# Designing a nanobody against a staphylococcal YlbF family regulator

The nanobody covers a helical surface of a YlbF family regulator from Staphylococcus, where hydrophobic side chains lie among lysines, glutamines and other polar residues. The target sequence used here may be one domain of the protein. All structures are predictions, and every verdict on binding is calculated from their interfaces rather than measured.

Target sequence: MYDKAEIIAKAQALSDQIKALETVKEYQKVEQQIHRNHHIDAWMADLKQRQKQSVNLQNYGKMEAFKRSEAEIAEIQQKINALPIVTEFRDAQADANDLLQMMINTMADQLNAAHHKQ

Starting nanobody: QVQLVESGGGSVQAGGSLRLSCAASGNISRIKILGWFRQAPGKEREGVAALYKGDGSTYYADSVKGRFTVSLDNAKNTVYLQMNSLKPEDTALYYCAANGLWLPFGVLDPDWYPYWGQGTQVTVSA

Predicted complex (target, then binder):
């Protein structure tokens, strides 16, 4: 049988677990929506190839072609950055990371409390 | 044209800590993302942590969340990986990597990174 302090602590831990599950589910939902977007996938694949080419152009001293390549890369990045779903993904990812850090800090506090029980 | 030099590797017992450093030099003003990767013997290189230089946002592989922290000293152009609560599974060659592109996702995919250091060994004894 638990006293009031133990009941409150367990209720708080459960509340944190529920919040973590909801935040993670929202992140997963947005992640799935992004990966189903064939335009984003195509633009990311194009960016990857263009970066490899741009590095080669710079390494071989092809400075005019390099400048054009960098400008084209910037245009593709602007298209990606302008998508609302990309902003939603970044926000959801940040929320999930913040919550994970808070959970880790809480678990560290609980481990210290367990050792302190002596 | 971008040079990355890792340091801070070594041997430590399980539960211990290490801090890796990666000094960036050369044409570093174009770097958008700095990442840490690792490769254990017989395994593929995997992403560990990444940091966006612009806003300081960080991302971690699930296997290291809560144990590892990536940070950046802009004045020294040095990225750090603080590794706490180390496990034998963390034994690997650790690489610093840099990317000139902003990525909305996939920052832990090594195929995005054109610039790599030579690696520093981390060994964790049981």

Numbering runs sequentially along each chain and follows no antibody scheme. Every change is made in the binder, on the best design so far.

In the starting model, the binder's CDR3 loop lies across the target's Met44, Leu47, Lys48 and Gln51 and extends to Val86 and Phe89. CDR2 meets the target's Arg90, while Arg30 of CDR1 pairs with the target's Glu70.

## Round 1: Leu101Met and Asp111Leu

Together, Leu101Met and Asp111Leu are predicted to destabilize the complex severely. In the starting CDR3, Leu101 rests against the target's Leu47 and Gln51, and Asp111 forms salt bridges with its Lys48 and Lys52. Leucine cannot pair with those charges, and methionine is more flexible than the leucine it replaces. Either could matter, but the variant has no reliable placement to inspect.

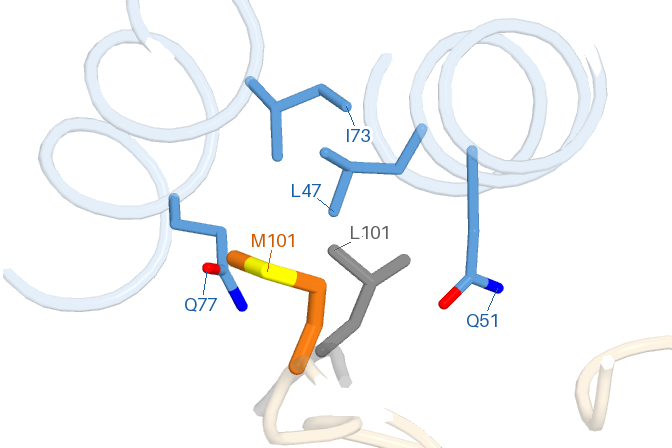
Leu101Met, laid onto the earlier pose near the target's Leu47 and Gln51, with the old side chain gray, the new one orange and target residues blue. Each close-up shows one of several predicted models, with close polar atoms joined by dashes; the discussion ignores those that don't recur across predictions.

## Round 2: Tyr52Trp, Leu101Gln, Leu103Ile and Asp109Glu

This combination scores below the starting design. It alters Tyr52 in CDR2, which hydrogen-bonds to the target's Arg90, and Leu103, which only grazes the surface. It also puts a polar group at the Leu101 contact and lengthens the acid that pairs with the target's Lys48. The model cannot place the variant with confidence, so the cause stays open.

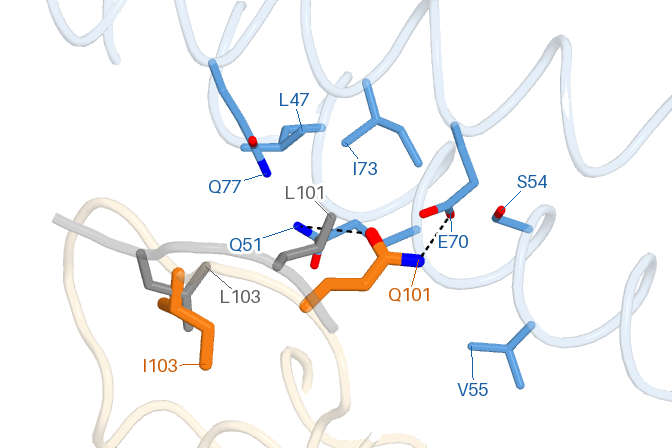
Leu101Gln and Leu103Ile, with target residues including Leu47, Gln51 and Ile73.

## Round 3: Tyr52Ser and Gly100Ala

With Tyr52Ser and Gly100Ala, computed binding is essentially unchanged, and the starting design stays. The short serine loses the tyrosine's hold on the target's Arg90. Meanwhile, Ala100 in CDR3 gains a backbone hydrogen bond to the target's Gln51, and the binder's Gln1 gains a hydrogen bond to Asn59. The gains may offset the loss, or the arginine contact may be worth little.

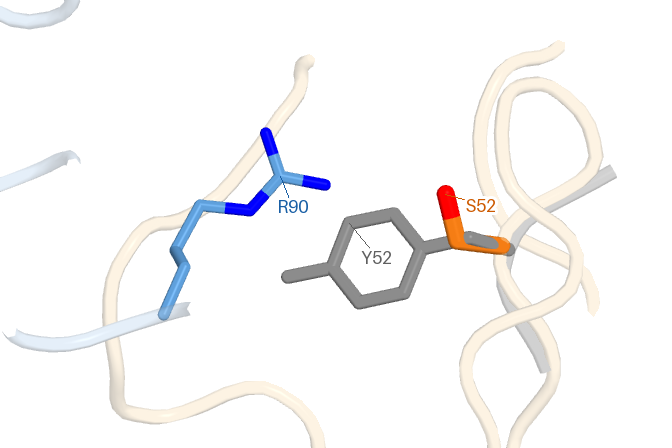
Tyr52Ser beside the target's Arg90.

## Round 4: Leu101Tyr, Phe105Thr, Asp111Tyr and Pro114Asn

Computed binding goes down with these CDR3 changes. They replace the leucine beside the target's Leu47, the ring against its Ile34 and Phe89, the acid facing its lysines, and the proline against its Val55. With so much altered and no dependable pose, no single change can be blamed.

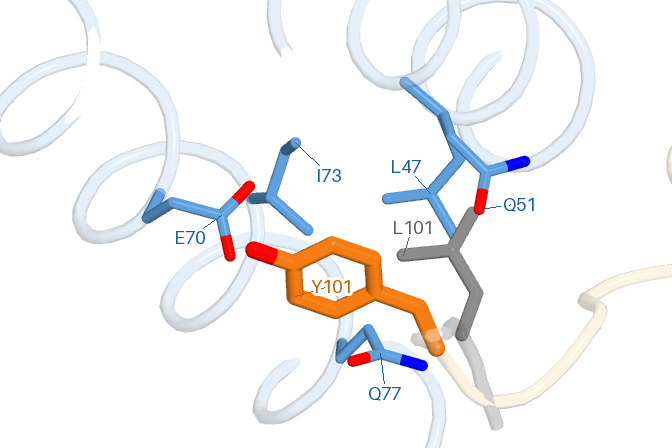
Leu101Tyr laid onto the earlier pose, near the target's Leu47, Gln51 and Ile73.

## Round 5: Gly100Val and Leu101Pro

The Gly100Val and Leu101Pro variant scores far below the starting design. Gly100 only brushes the target's Gln51, while Leu101 sits against both Gln51 and Leu47. Valine followed by proline restricts the backbone and may distort CDR3, though the predicted arrangement is too uncertain to confirm this.

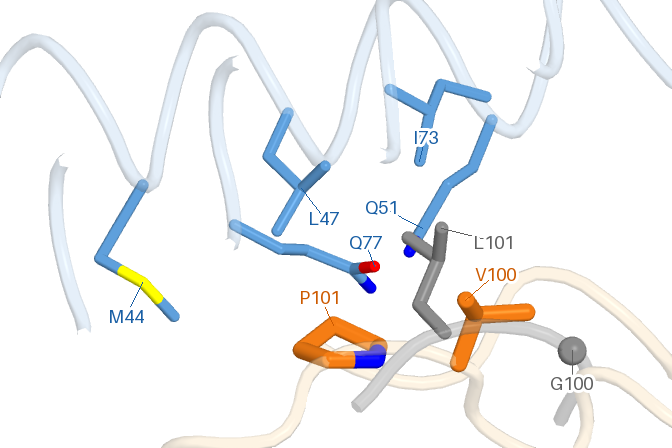
Leu101Pro and Gly100Val, with target residues including Met44, Leu47 and Gln51.

## Round 6: Asp55Ser and Gly100Asn

Asp55Ser with Gly100Asn is predicted to stabilize the complex, and the pair is carried forward. Position 55 in CDR2 gives up its salt bridge with the target's Arg90. The serine instead lies against Gln93 and hydrogen-bonds through its backbone to Asn97. The binder's Asn100 makes no consistent contact.

The whole pose shifts. The binder's Tyr52 moves from Arg90 to Phe89, Tyr59 moves to Val24 and Tyr27, and Trp102 gains a contact with Phe89 as Phe105 loses one. Releasing the salt bridge may let CDR2 settle better, but Asn100 could also contribute by reshaping CDR3.

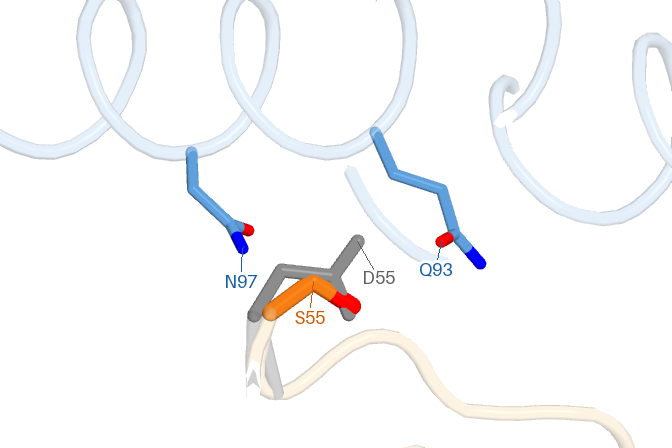
Asp55Ser near the target's Gln93 and Asn97, with the old binder laid onto the new pose.

## Round 7: Gly56Asp, Thr58Ile, Tyr59Glu and Asn99Trp

These changes score below the best design so far. In CDR2, positions 56 and 58 remain marginal, while Glu59 loses the tyrosine's contacts with the target's Val24 and Tyr27. A carboxylate is plausibly a poor substitute for a ring on that nonpolar patch. In CDR3, Trp99 preserves a hydrogen bond to the target's Gln51 and adds packing there, but Pro114 comes away from Val55.

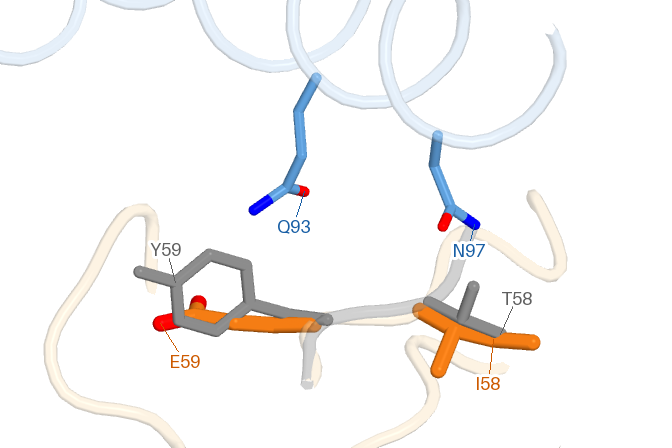
Tyr59Glu and Thr58Ile with the target's Gln93 and Asn97, the old binder laid onto the new pose.

## Round 8: Val107Ser

Val107Ser lowers computed binding. The valine, in CDR3, leans on the target's Tyr27 and forms a backbone hydrogen bond with it, and serine keeps neither interaction. Elsewhere, Asp109 loses its salt bridge to the target's Lys48, Trp102 leaves Phe89, and Pro104 leaves Ile34. The branched hydrophobic side chain seems to help seat this whole stretch of loop.

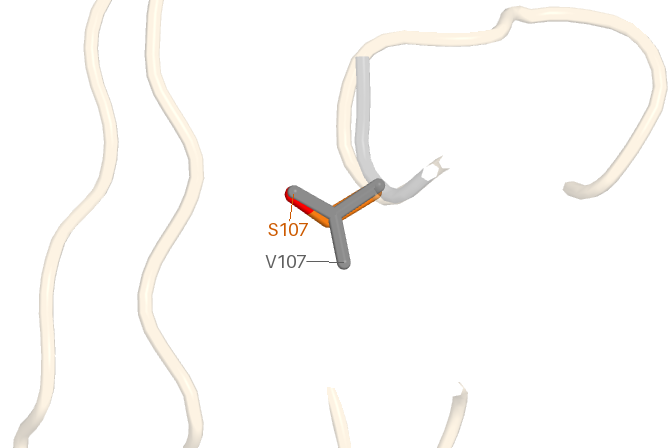
Val107Ser with the old binder laid onto the new pose, where no target residue is near enough to be drawn.

## Round 9: Val107Pro

Val107Pro is predicted to destabilize the complex. Contact with the target's Tyr27 disappears, as do the salt bridge from Asp109 to Lys48 and the contact from Trp112 to Leu47. Proline is nonpolar, but its ring constrains the backbone. Taken with serine, it suggests that this position needs both a suitable shape and hydrophobic character.

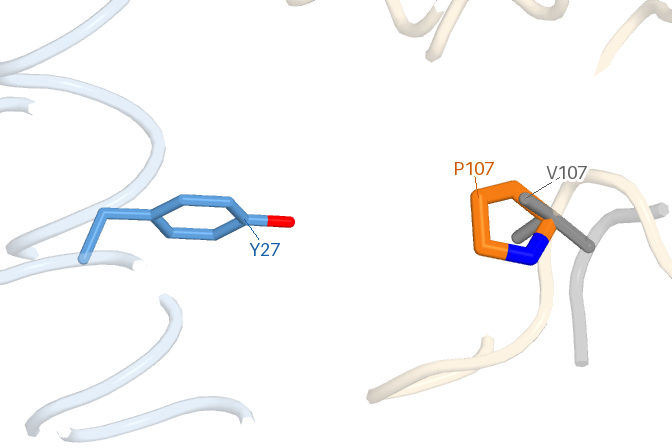
Val107Pro beside the target's Tyr27.

## Round 10: Tyr59Trp and Gly106Ile

Computed binding falls with Tyr59Trp and Gly106Ile. Both add bulk near the target's Tyr27, which Tyr59 touches and to which the backbone of Gly106 is hydrogen-bonded. Crowding or the loss of glycine's flexibility could be responsible, but there is no trustworthy pose to check.

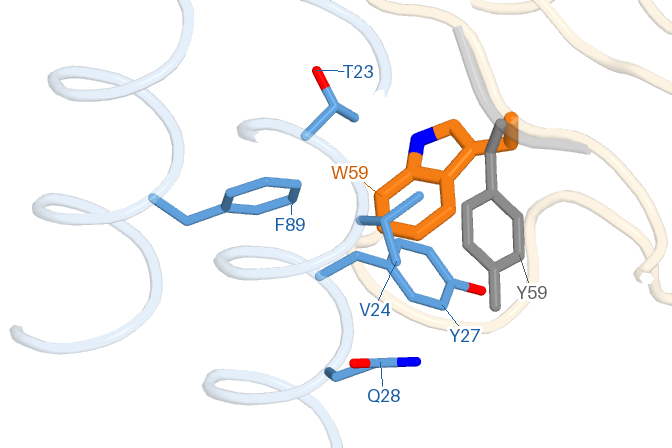
Tyr59Trp laid onto the earlier pose, near the target's Val24, Tyr27 and Phe89.

## Round 11: Ser55Gly and Asp109Pro

The variant with Ser55Gly and Asp109Pro scores below the best design so far. Glycine removes the side chain that meets the target's Gln93, and proline removes the charge that pairs with Lys48. Both also alter loop flexibility. The binder's placement becomes uncertain, and the effects cannot be separated.

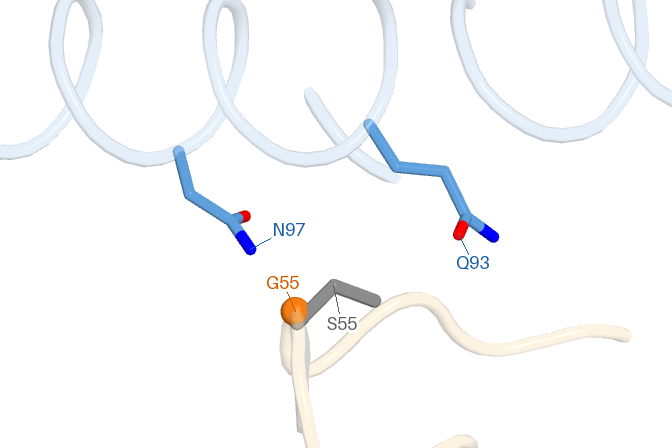
Ser55Gly laid onto the earlier pose, beside the target's Gln93 and Asn97.

## Round 12: Ile28Thr, Tyr52Trp, Gly54Ser and Asn99Thr

Computed binding goes up with this set, which becomes the best design so far. Trp52 retains the tyrosine's contact with the target's Phe89 and also reaches Tyr27, as suits a broader ring between aromatic neighbors. Thr99 maintains the hydrogen bond to Gln51, while Thr28 in CDR1 and Ser54 in CDR2 make no lasting contact.

The gain comes even though Pro104 leaves the target's Ile34 and Asp111 loses its salt bridge to Lys52. Tryptophan is a plausible contributor, but this round does not isolate it.

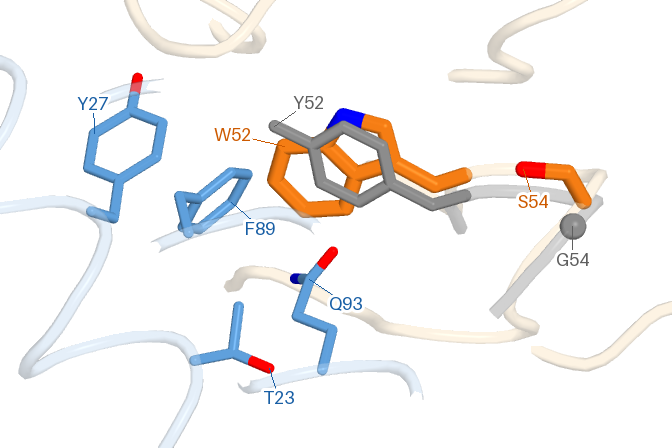
Tyr52Trp and Gly54Ser, with the target's Thr23, Tyr27, Phe89 and Gln93.

## Round 13: Val107Ile

Val107Ile scores level with the best design so far and is not kept. Isoleucine reproduces both the packing and the backbone hydrogen bond with the target's Tyr27. Unlike serine and proline, it shares valine's branched hydrophobic shape, and its extra carbon appears to add nothing.

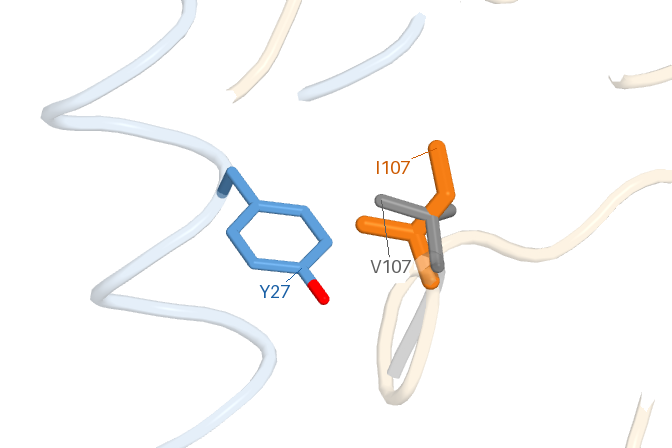
Val107Ile beside the target's Tyr27.

## Round 14: Arg30Tyr, Thr58Trp, Trp112Tyr and Pro114His

As a group, these changes are predicted to destabilize the complex. Tyr30 forfeits the salt bridge with the target's Glu70. Tyr112 still covers Met44, Leu47 and Lys48, but trades the backbone hydrogen bond to Gln51 for a bond to the backbone of Met44. Trp58 reaches the target's Asn97 and Leu100, and His114 hydrogen-bonds to Gln58.

The pose shifts, taking the binder's Trp52 off Tyr27 and Phe89, and Tyr59 off Val24. The new contacts at the edges apparently do not make up for these losses.

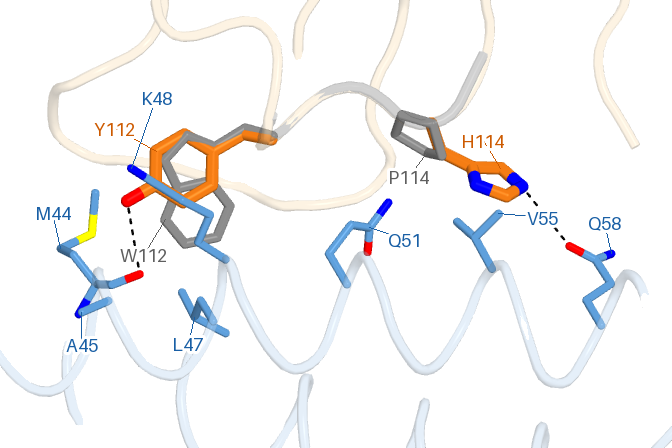
Trp112Tyr and Pro114His near the target's Met44, Lys48, Gln51 and Gln58, with the old binder laid onto the new pose.

## Round 15: Tyr59Leu, Pro104Val, Phe105Tyr and Trp112Ile

This variant scores below the best design so far. Leu59 keeps the target's Tyr27 but loses Val24, and Ile112 no longer covers Met44 or Leu47. Val104 exchanges Ile80 for Val30 and Phe89, while Tyr105 moves from Tyr27 and Val30 toward Glu31. The binder's Val107 also loses its backbone bond to Tyr27. Shrinking the aromatic side chains may cost useful packing, though no change is tested alone.

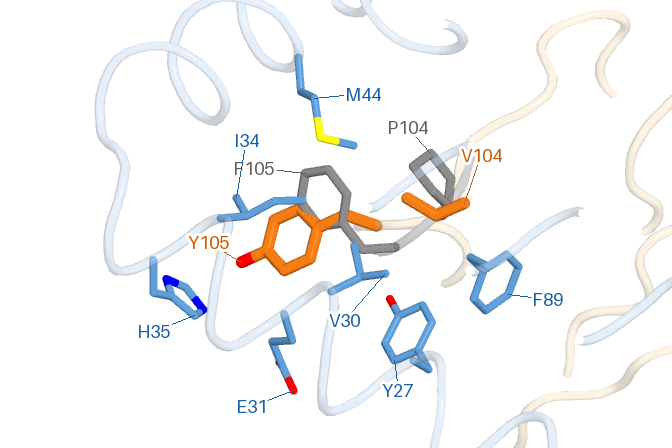
Phe105Tyr and Pro104Val, with target residues including Tyr27, Glu31, Ile34 and Phe89.

## Round 16: Phe105Thr

Phe105Thr is predicted to stabilize the complex and is carried forward. The phenylalanine lies against the target's Tyr27, Val30, Ile34 and Met44. Threonine keeps the Ile34 and Met44 contacts and adds a hydrogen bond to Glu31. The neighboring Gly106 gains a backbone bond to that glutamate, Pro104 returns to Ile34, and Asp111 pairs with Lys52 again.

A small side chain bearing both a methyl and a hydroxyl seems to suit this partly polar spot and let the loop settle. The same change is part of the lower-scoring set in round 4, which shows how little a combined result says about each member.

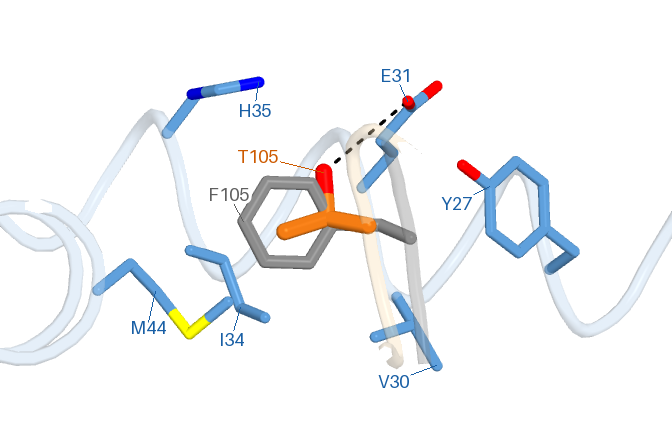
Phe105Thr among target residues including Glu31, Ile34 and Met44.

## Round 17: Tyr59Arg, Leu101Met, Val107Pro and Tyr115Pro

Computed binding drops sharply with this combination. It disturbs the contacts of Tyr59 and Val107 with the target's Tyr27, and of Leu101 with Leu47. It also puts a proline at position 115, on the fringe near the target's Val55. No credible pose emerges. Val107Pro is unfavorable alone in round 9 and probably contributes here.

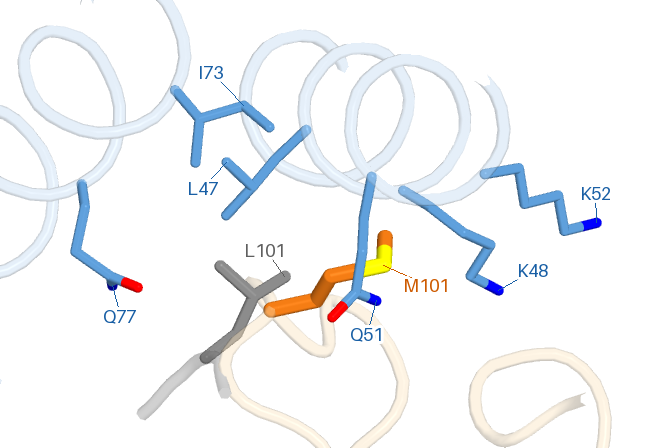
Leu101Met laid onto the earlier pose, near the target's Leu47, Gln51 and Ile73.

## Round 18: Trp52Tyr

The reversion Trp52Tyr scores below the best design so far, so tryptophan stays. Trp52 spans the target's Tyr27, Phe89 and Gln93, whereas tyrosine reaches only Gln93. The binder's Ser55 also loses Gln93, and Tyr59 loses Val24. This isolated change suggests that the larger ring helps anchor CDR2 in the shifted pose.

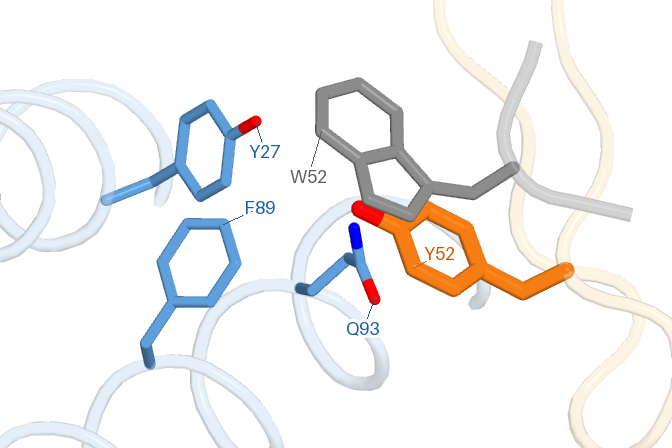
Trp52Tyr with the target's Tyr27, Phe89 and Gln93.

## The final design

The best design overall comes from round 16 and carries Ile28Thr, Tyr52Trp, Gly54Ser, Asp55Ser, Asn99Thr, Gly100Asn and Phe105Thr. It scores far above the start, and its predicted interface is of moderate confidence.

Final nanobody: QVQLVESGGGSVQAGGSLRLSCAASGNTSRIKILGWFRQAPGKEREGVAALWKSSGSTYYADSVKGRFTVSLDNAKNTVYLQMNSLKPEDTALYYCAATNLWLPTGVLDPDWYPYWGQGTQVTVSA

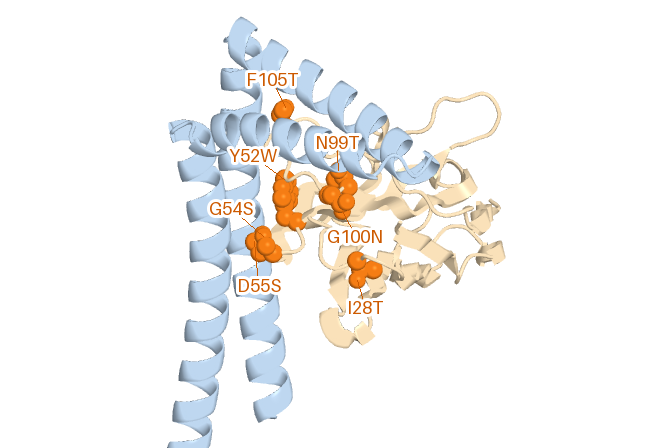
The final complex, with the target pale blue, the binder pale orange and the side chains that differ from the start as orange spheres.

## What the predictions favor on this target

The clearest preferences lie around the target's Tyr27, Glu31 and Phe89. The predictions favor tryptophan over tyrosine at binder position 52, threonine over phenylalanine at 105, and valine or isoleucine at 107. Tyr59 and Gly106 complete this patch, and Ser55 sits beside it on the target's Gln93.

Support for the other positions comes from contacts and combined changes, so it is less direct. The binder's Leu101, Trp102, Pro104, Trp112 and Pro114 supply nonpolar surface against the target's Met44, Leu47, Val55 and Val86. Thr99 hydrogen-bonds to Gln51, Asp109 and Asp111 answer Lys48 and Lys52, and Arg30 pairs with Glu70. The starting salt bridge to the target's Arg90 appears dispensable.

The predictions argue against serine or proline at 107. They also urge caution in replacing Leu101, Tyr59, Trp112 or the CDR3 aspartates: every variant that does so scores lower, though always with other changes present.